The target is a DUF1638 domain-containing protein from Chloroflexota.

Target sequence, possibly a single domain of the protein: MKTAIIFCGALAREILDIVQKHGWDAEVFGISAMDHMYPERIAPDVEKRYLEIRERFDRVLIGFGDCGSQGAVDQLAAKYNLERIDGPHCYEMYGGTTFQELMDEEPGTFFLTDFLVRGFRGTILKGLGLDRFPQLKDEYFRNYKRIVYLAQNPDPDLIAQAQQAADYLELPLEVRTTGYGLLEERLVTMMNGDQSL

Starting nanobody, numbered sequentially rather than by an antibody scheme: EVQLQASGGGFVQPGGSLRLSCAASGADLSGYNTGWFRQAPGKEREFVSAIVIGGRETHYYADSVKGRFTISRDNSKNTVYLQMNSLRAEDTATYYCAWGPSFFGPGFYLYWGQGTQVTVSS

Folding the sequences together gives this model.
């Protein structure tokens, strides 16, 4: 069975690594990570990608959560009879119960992942215009109390980059190593079709 | 283009009540976090209340308003509300609503309303 996984570009490294690790006959197709800034774009972009590739695959999976689409991705999945990975977003998938505990403790938490750490300058600073208008930093981030880096595969360079991001934002940094967490577990379940057991 | 319209401010005596509304138009923002902030003359903008979406919907309040203010939202109207009871003179401020994608958590707001004045005076 030839499978395609449509995912957000923010998960690209992790999903490709999982696919390779398990030896699945699957191709991955991304939508823009910037759609997380504008969740209303997610379902239309997923649909566009699905329609572009559907003739080439026996099965197409939606490899990311609701992500603030408020059910629009699930409506799309129902329309085309597609499977979607369970869960609301990548932070829950990486962090599991730790994500919820961190939010209950301090709702003013700014989360980073390996992707957001590597792309802090390009995705966050440039995407928000802070490279050109640095005075907007306080407007955007004054309501945060801490940064939590949910780290998938940290190394000393990623930790240093996360600290640089925290220093720029003037927020304390906490690091929680997660691995791939529930993202990998749920993808394995989908790819194996274990409901028959 | 997304626009936010905040309304419901006014003059009220101490101990009175007001209900603020903030309607979003131009996009469906039901998946967004929402918040209320206020700024009194000569003071910094301060947090009042928020609805945060992150695995579950959770409501947060500044200590100064807990038990007196209630935040709520109606996704079918793309609108957030702030019910303000037992109002005090120190609640006098311009109140701003804000909406932001849930991706970065409750401190990030992309869209801001113009504000609505609340004045609590005898």
């Amino acid at each position: 069975m030839k499978t395609a996984i449509i995912f957000c570009g923010a998960l690209a490294r992790e999903i490709l690594d999982i696919v390779q690790k398990h030896g699945w006959d699957a191709e991955v197709f991304g939508i823009s990570a910037m759609d997380h800034m504008y969740p209303e774009r997610i379902a239309p972009d997923v649909e566009k990608r699905y329609l572009e590739i559907r003739e080439r695959f026996d099965r197409v999976l939606i490899g990311f959560g609701d992500c603030g689409s408020q059910g629009a991705v699930d409506q799309l999945a129902a329309k085309y009879n597609l499977e979607r990975i369970d869960g609301p977003h990548c932070y829950e998938m990486y962090g599991g119960t730790t994500f919820q505990e961190l939010m209950d403790e301090e709702p003013g938490t700014f989360f980073l992942t390996d992707f957001l750490v590597r792309g802090f300058r390009g995705t966050i600073l440039k995407g928000l215009g802070l490279d050109r208008f640095p005075q907007l930093k306080d407007e955007y981030f004054r309501n945060y109390k801490r940064i939590v880096y949910l780290a998938q595969n940290p190394d000393p360079d990623l930790i240093a980059q996360a600290q640089q991001a925290a220093d720029y934002l003037e927020l304390p940094l906490e690091v929680r190593t997660t691995g791939y967490g529930l993202l990998e577990e749920r993808l394995v379940t989908m790819m194996n079709g274990d409901q028959s057991l | 283009e997304v626009q936010l319209q905040a309304s419901g401010g006014g003059f009220v005596q101490p101990g009175g009540s007001l209900r603020l509304s903030c309607a979003a138009s131009g996009a469906d923002l039901s998946g967004y976090n929402t918040g209320w902030f206020r700024q009194a003359p000569g003071k910094e903008r301060e947090f009042v209340s928020a609805i945060v979406i992150g695995g579950r919907e959770t409501h947060y309040y500044a200590d100064s308003v807990k038990g007196r203010f209630t935040i709520s939202r109606d996704n079918s109207k793309n609108t957030v509300y702030l019910q303000m009871n037992s109002l005090r003179a120190e609640d006098t401020a311009t109140y701003y609503c804000a909406w932001g994608p849930s991706f970065f958590g409750p401190g990030f707001y992309l869209y801001w309303g113009q504000g609505t004045q609340v004045t609590v005076s005898s």

All structures and outcomes here reflect a computational model's view of the interface, not laboratory measurement.

The first mutant is G54L/P106L. Binder G54, in CDR2, only grazes target H89, and P106, in CDR3, rests on target M103. With these mutations, predicted affinity for the target improves. L54 packs against target H89, Y91 and F99, while L106 shifts to target P107. Covering an aromatic patch that glycine cannot fill is a plausible reason, although the two mutations are not separated. This mutant becomes the template, the best design so far, on which further mutations are made.

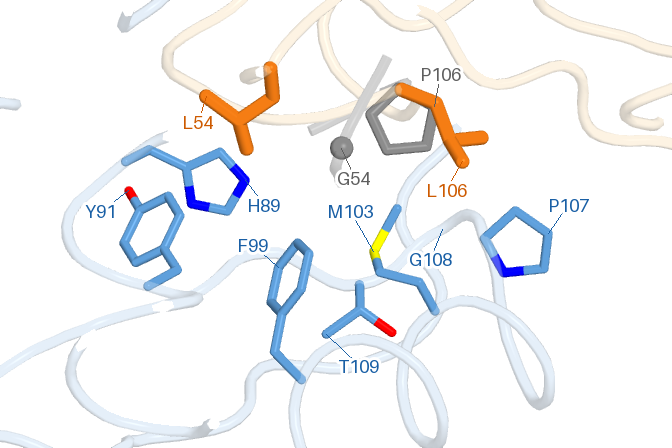
G54L/P106L near target H89, Y91, F99, M103 and P107, with old side chains gray, new ones orange and target residues blue. Each close-up shows one of several predicted models, with close polar atoms joined by dashes; some don't hold up in repeat predictions, and the text doesn't count them.

Y32F/P101L alters CDR1 and CDR3. Binder Y32 lies against target P39 and hydrogen-bonds to target E40, and binder P101 contacted target M37 in the starting design. The pair renders the binder far less potent in predicted binding. The model cannot place this mutant reliably, so the cause is uncertain, though losing proline may loosen CDR3. The template is unchanged.

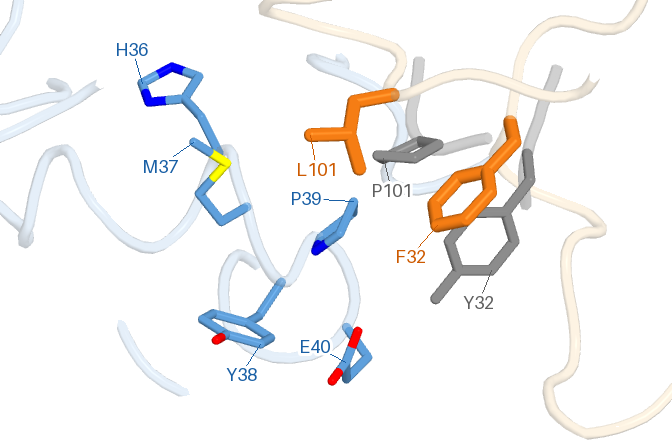
Y32F/P101L beside target M37, P39 and E40.

F103G removes a CDR3 ring that sits against target H36 and L116. Applied to the template, it is predicted to disfavor binding and is not kept. G103 makes only glancing contact with target Y91, which suggests that this site needs a side chain to fill it.

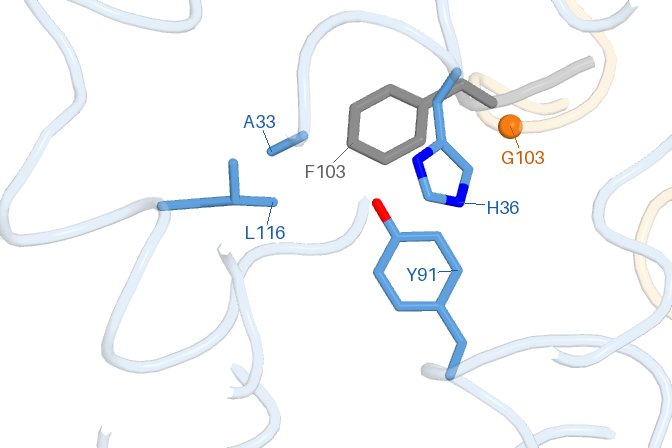
F103G with target H36, Y91 and L116.

L106R/F108Y changes two CDR3 residues. Binder L106 touches target P107, while F108 packs among target M37, L128, Y140 and Y144 and has a backbone hydrogen bond to the last. Computed affinity worsens sharply, and both mutations are dropped. No dependable binding geometry emerges, but a charged arginine may be poorly suited to a nonpolar contact.

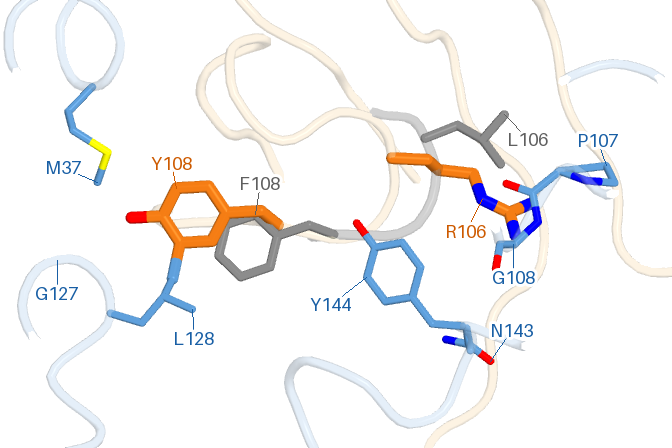
L106R/F108Y near target M37, P107, L128 and Y144.

F103L/F108Y pairs the same tyrosine with a leucine in place of the ring that meets target H36 and L116. These mutations leave the binder about as potent in predicted binding, and the template stays. L103 contacts target H36, H89 and Y91. Y108 keeps target L128 and Y140 but loses M37 and Y144, and binder S30 gains a backbone hydrogen bond to target Q70. Leucine appears to supply the bulk that glycine lacked. The tolerance of Y108 here also points to L106R as the likelier problem in the previous mutant.

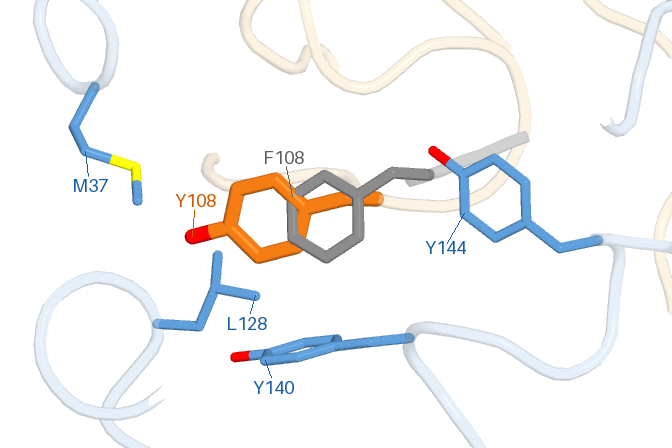
F108Y among target M37, L128, Y140 and Y144.

S30Y/F108I enlarges a CDR1 serine that brushes target Q70 and replaces the ring lying against target M37, L128, Y140 and Y144. On the template, the combination disfavors modelled binding and is set aside. Y30 packs against target Q70 and hydrogen-bonds to the backbone of target S69, while I108 contacts target F110, L128, Y140, F141 and Y144. However, binder positions 104 and 108 both lose their backbone hydrogen bonds to target Y144, and binder F104 and L106 lose some packing. These losses may outweigh the gains here and elsewhere.

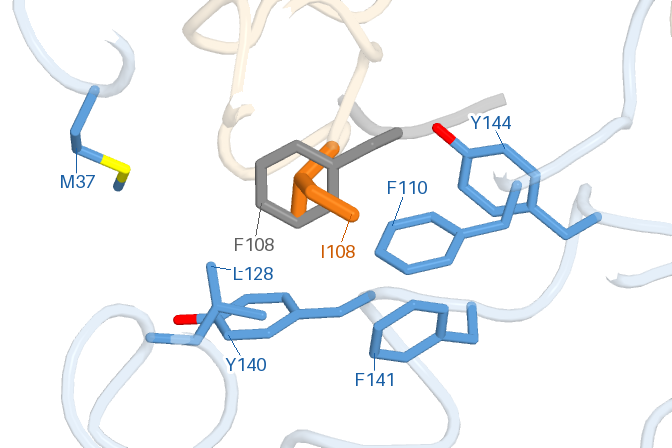
F108I with target F110, L128, Y140, F141 and Y144.

L54G/L110I removes the leucine covering target H89, Y91 and F99 and swaps a CDR3 leucine on target Y140 for its isomer. Predicted affinity falls, so the template is retained. I110 still reaches target Y140, whereas G54 merely skims target D66, P88 and H89. Lost packing at binder position 54 is therefore the more likely cause.

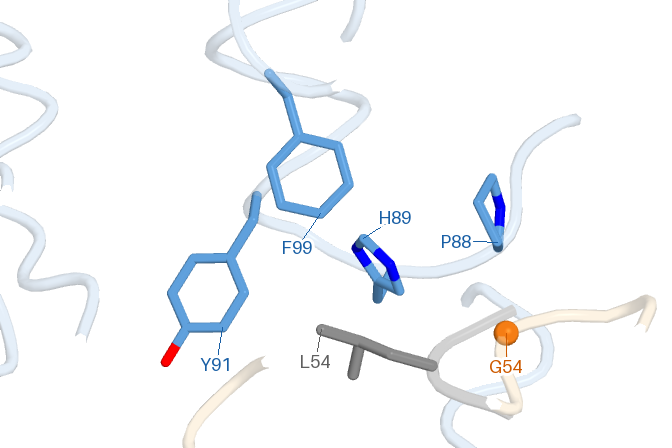
L54G beside target P88, H89, Y91 and F99.

Y32W/L110W places tryptophans where binder Y32 meets target P39 and E40 and where binder L110 meets target Y140. The mutations are predicted to make the binder much less potent at binding, and neither is kept. The modelled complex is too uncertain to show contacts, though either large ring might crowd the interface.

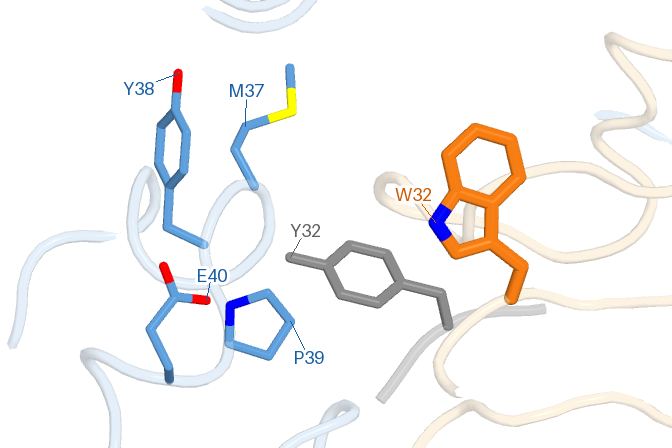
Y32W near target M37, Y38, P39 and E40.

L54V/F104Y shortens the leucine on target H89, Y91 and F99 and adds a hydroxyl to a CDR3 ring. Binder F104 nestles among target M37, F110 and I124, with a backbone hydrogen bond to target Y144. Introduced into the template, the pair disfavors predicted binding and is discarded. V54 retains only target H89, adding a backbone hydrogen bond there. Y104 loses target I124 and the bond to target Y144, which binder L106 now makes. Reduced nonpolar packing at either site could account for the result.

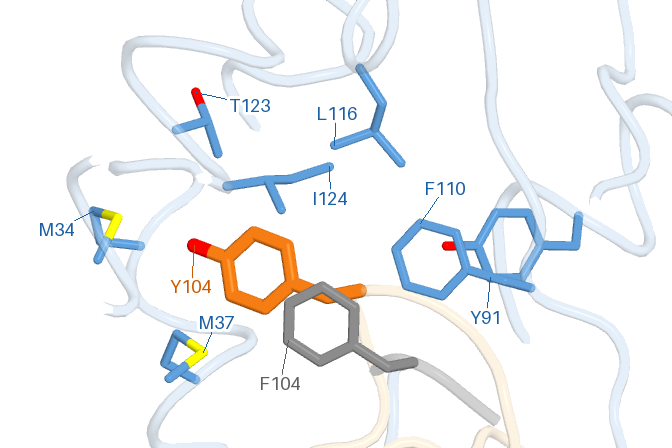
F104Y among target M37, F110 and I124.

L106E/G107M changes adjacent CDR3 residues. Binder L106 rests on target P107, and binder G107 lightly touches target P107, Y140, N143 and Y144. Expected affinity drops steeply, and the template stands. The model finds no convincing placement. As with L106R, charge at position 106 may be unwelcome, but the loop may also need glycine at 107.

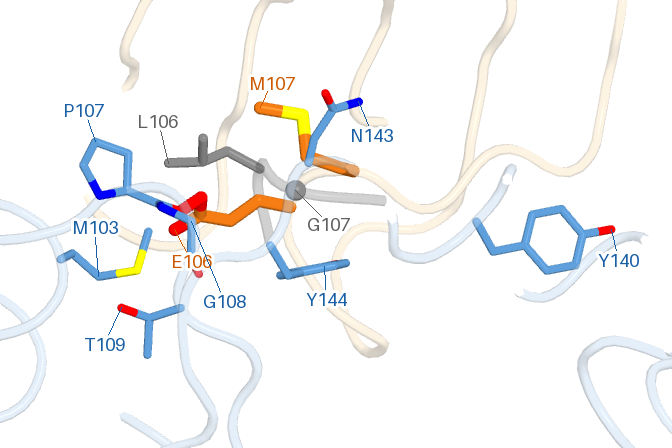
L106E/G107M near target P107, Y140, N143 and Y144.

G31N/Y109R involves two marginal contacts: G31 in CDR1 lies near target P39, G68 and Q70, and Y109 in CDR3 near target Y140 and N143. The pair renders the binder less potent in computed binding and is not carried forward. Its position on the target is uncertain, so contacts offer no explanation.

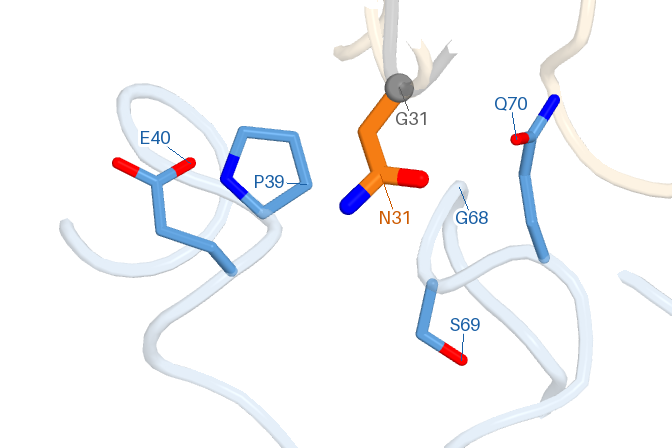
G31N beside target P39, G68 and Q70.

V52S/G105M replaces a CDR2 valine that has no consistent target contact and a CDR3 glycine that just reaches target Y144. Applied to the template, it favors predicted binding, and this mutant becomes the new template. M105 packs against target Y91, F99, M103 and F111, while S52 still lacks a regular partner. The flexible, nonpolar methionine probably fills a vacant hydrophobic pocket, although an indirect contribution from S52 cannot be excluded.

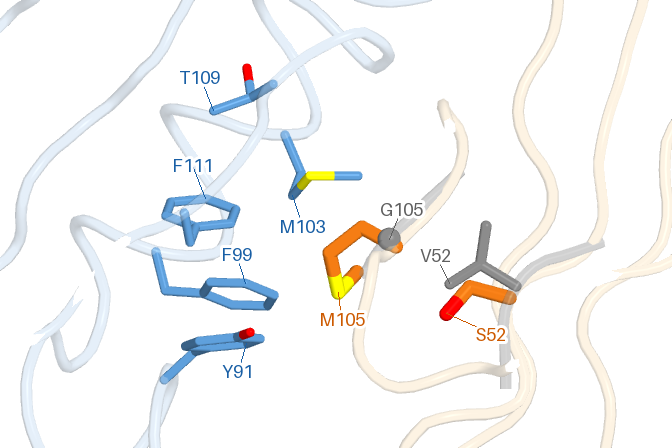
V52S/G105M with target Y91, F99, M103 and F111.

G55Q/F108L changes a CDR2 glycine at the fringe of target D66, P88 and H89, along with the ring now contacting target L128, Y140 and Y144. Modelled affinity worsens greatly, and the template is kept. Q55 packs against target P88 and hydrogen-bonds to target H89 and Q100. L108 preserves the ring's partners and the backbone bond to target Y144. These contacts do not explain the decline.

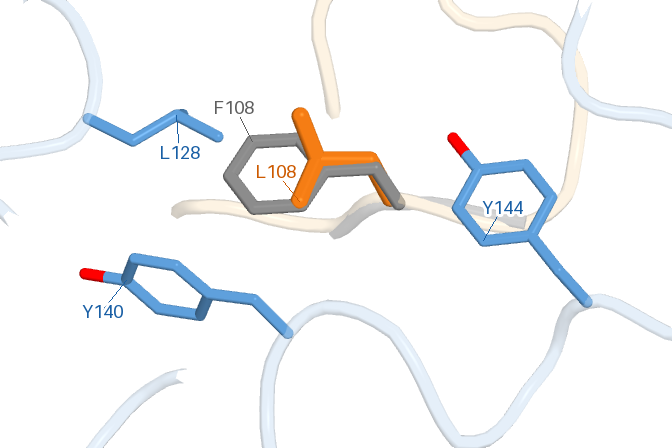
F108L against target L128, Y140 and Y144.

Y32T puts a small polar residue in place of the CDR1 ring resting on target P39. It renders the binder more potent in predicted binding and joins the template. T32 has no persistent target contact, but binder L54 gains backbone-to-backbone hydrogen bonds with target C67 and G68. Binder L110 also regains packing on target Y140, while a salt bridge between binder R45 and target E139 is lost. The benefit seems indirect, with the smaller residue perhaps letting CDR2 settle against the target loop.

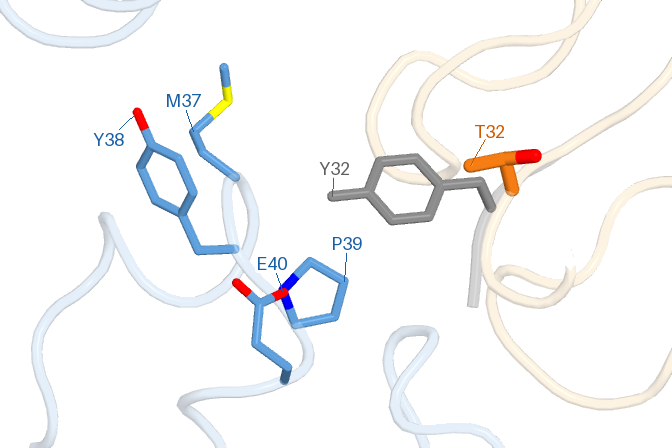
Y32T near target M37, Y38, P39 and E40.

L54W/F108W enlarges two nonpolar residues. Binder L54 now lies against target C67, H89 and Y91, and binder F108 against target L128, Y140 and Y144. On this template, the pair strongly disfavors computed binding and is rejected. No reliable complex is obtained, and one or both sites may lack room for tryptophan.

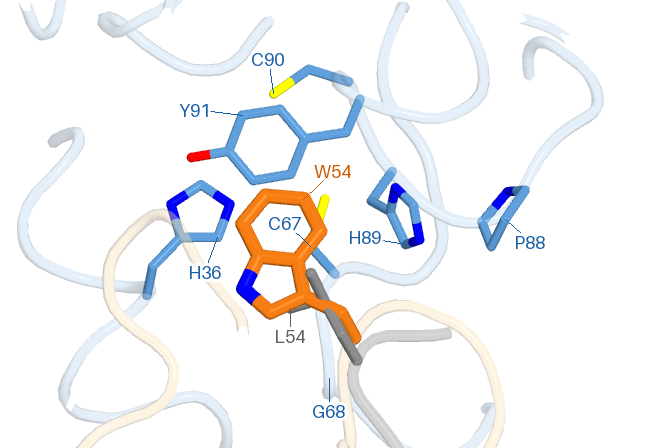
L54W beside target C67, G68, H89 and Y91.

F103Y adds a hydroxyl to the ring that contacts target H36, Y91 and L116, at a position with a backbone hydrogen bond to target Y91. Predicted affinity falls sharply, so the template keeps F103. Y103 retains only target H36. Binder L54 trades its backbone bonds with target C67 and G68 for one to target H89, and binder F104 loses target L128. The hydroxyl probably fits poorly in this largely nonpolar site and displaces neighboring contacts.

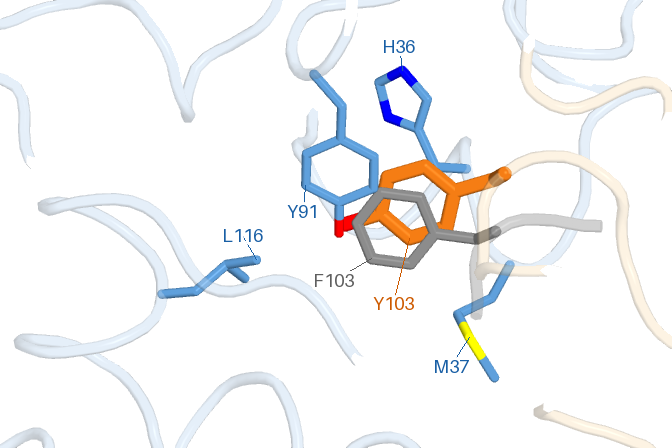
F103Y with target H36, M37, Y91 and L116.

F103M/F104Q replaces the same ring on target H36, Y91 and L116, together with its neighbor on target M37, F110, I124 and L128. The mutations render the binder far less potent in modelled binding and are not adopted. M103 moves to target M37 and L128. Q104 packs against target Y91 and F110 and hydrogen-bonds to target Y91 and the F111 backbone. Binder M105 loses target Y91, and binder F108 loses its backbone bond to target Y144. The new polar contacts apparently cannot make up for the rearranged hydrophobic core.

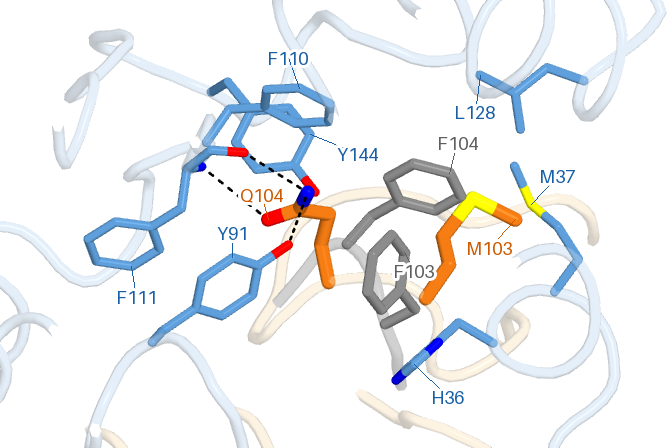
F103M/F104Q among target H36, M37, Y91, F110, F111 and L128.

The best design overall carries Y32T/V52S/G54L/G105M/P106L. It is predicted to bind far better than the starting nanobody, and its interface is modelled with confidence.

Final sequence: EVQLQASGGGFVQPGGSLRLSCAASGADLSGTNTGWFRQAPGKEREFVSAISILGRETHYYADSVKGRFTISRDNSKNTVYLQMNSLRAEDTATYYCAWGPSFFMLGFYLYWGQGTQVTVSS

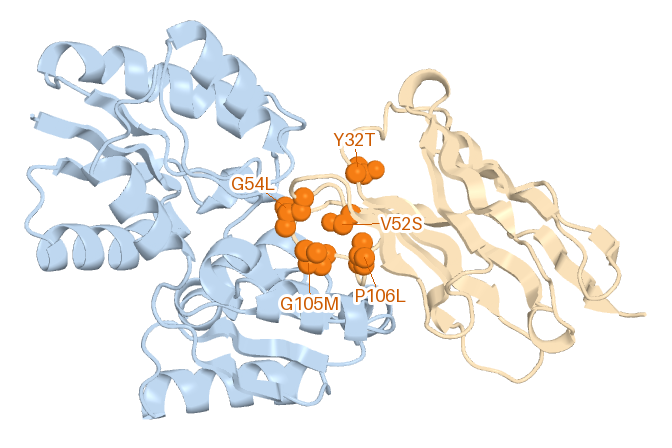
The whole final complex, with the target pale blue, the binder pale orange and side chains that differ from the start as orange spheres.

Against this target, the predictions favor a hydrophobic CDR3 supported by CDR2. Binder F103 occupies the site formed by target H36, Y91 and L116; leucine is tolerated there alongside F108Y, but glycine and especially tyrosine are disfavored. Binder F104 covers target M37, F110, I124 and L128, and binder F108 covers target L128, Y140 and Y144. Phenylalanine remains the best-supported choice at both, with backbone hydrogen bonds to target Y144 intact.

Medium-sized nonpolar side chains appear to suit the adjoining surface: binder L54 on target C67, H89 and Y91, binder M105 among target Y91, F99, M103 and F111, and binder L106 on target M103. Each arrived with a second mutation, so their individual contributions are inferred. At binder position 32, threonine is favored over tyrosine despite giving up a direct contact.

On the evidence of paired mutations, the predictions also argue against charge at binder position 106, polar groups at 104, shrinking L54, and tryptophan at 32, 54, 108 or 110. They favor preserving close nonpolar packing and the existing backbone hydrogen bonds over adding new polar contacts.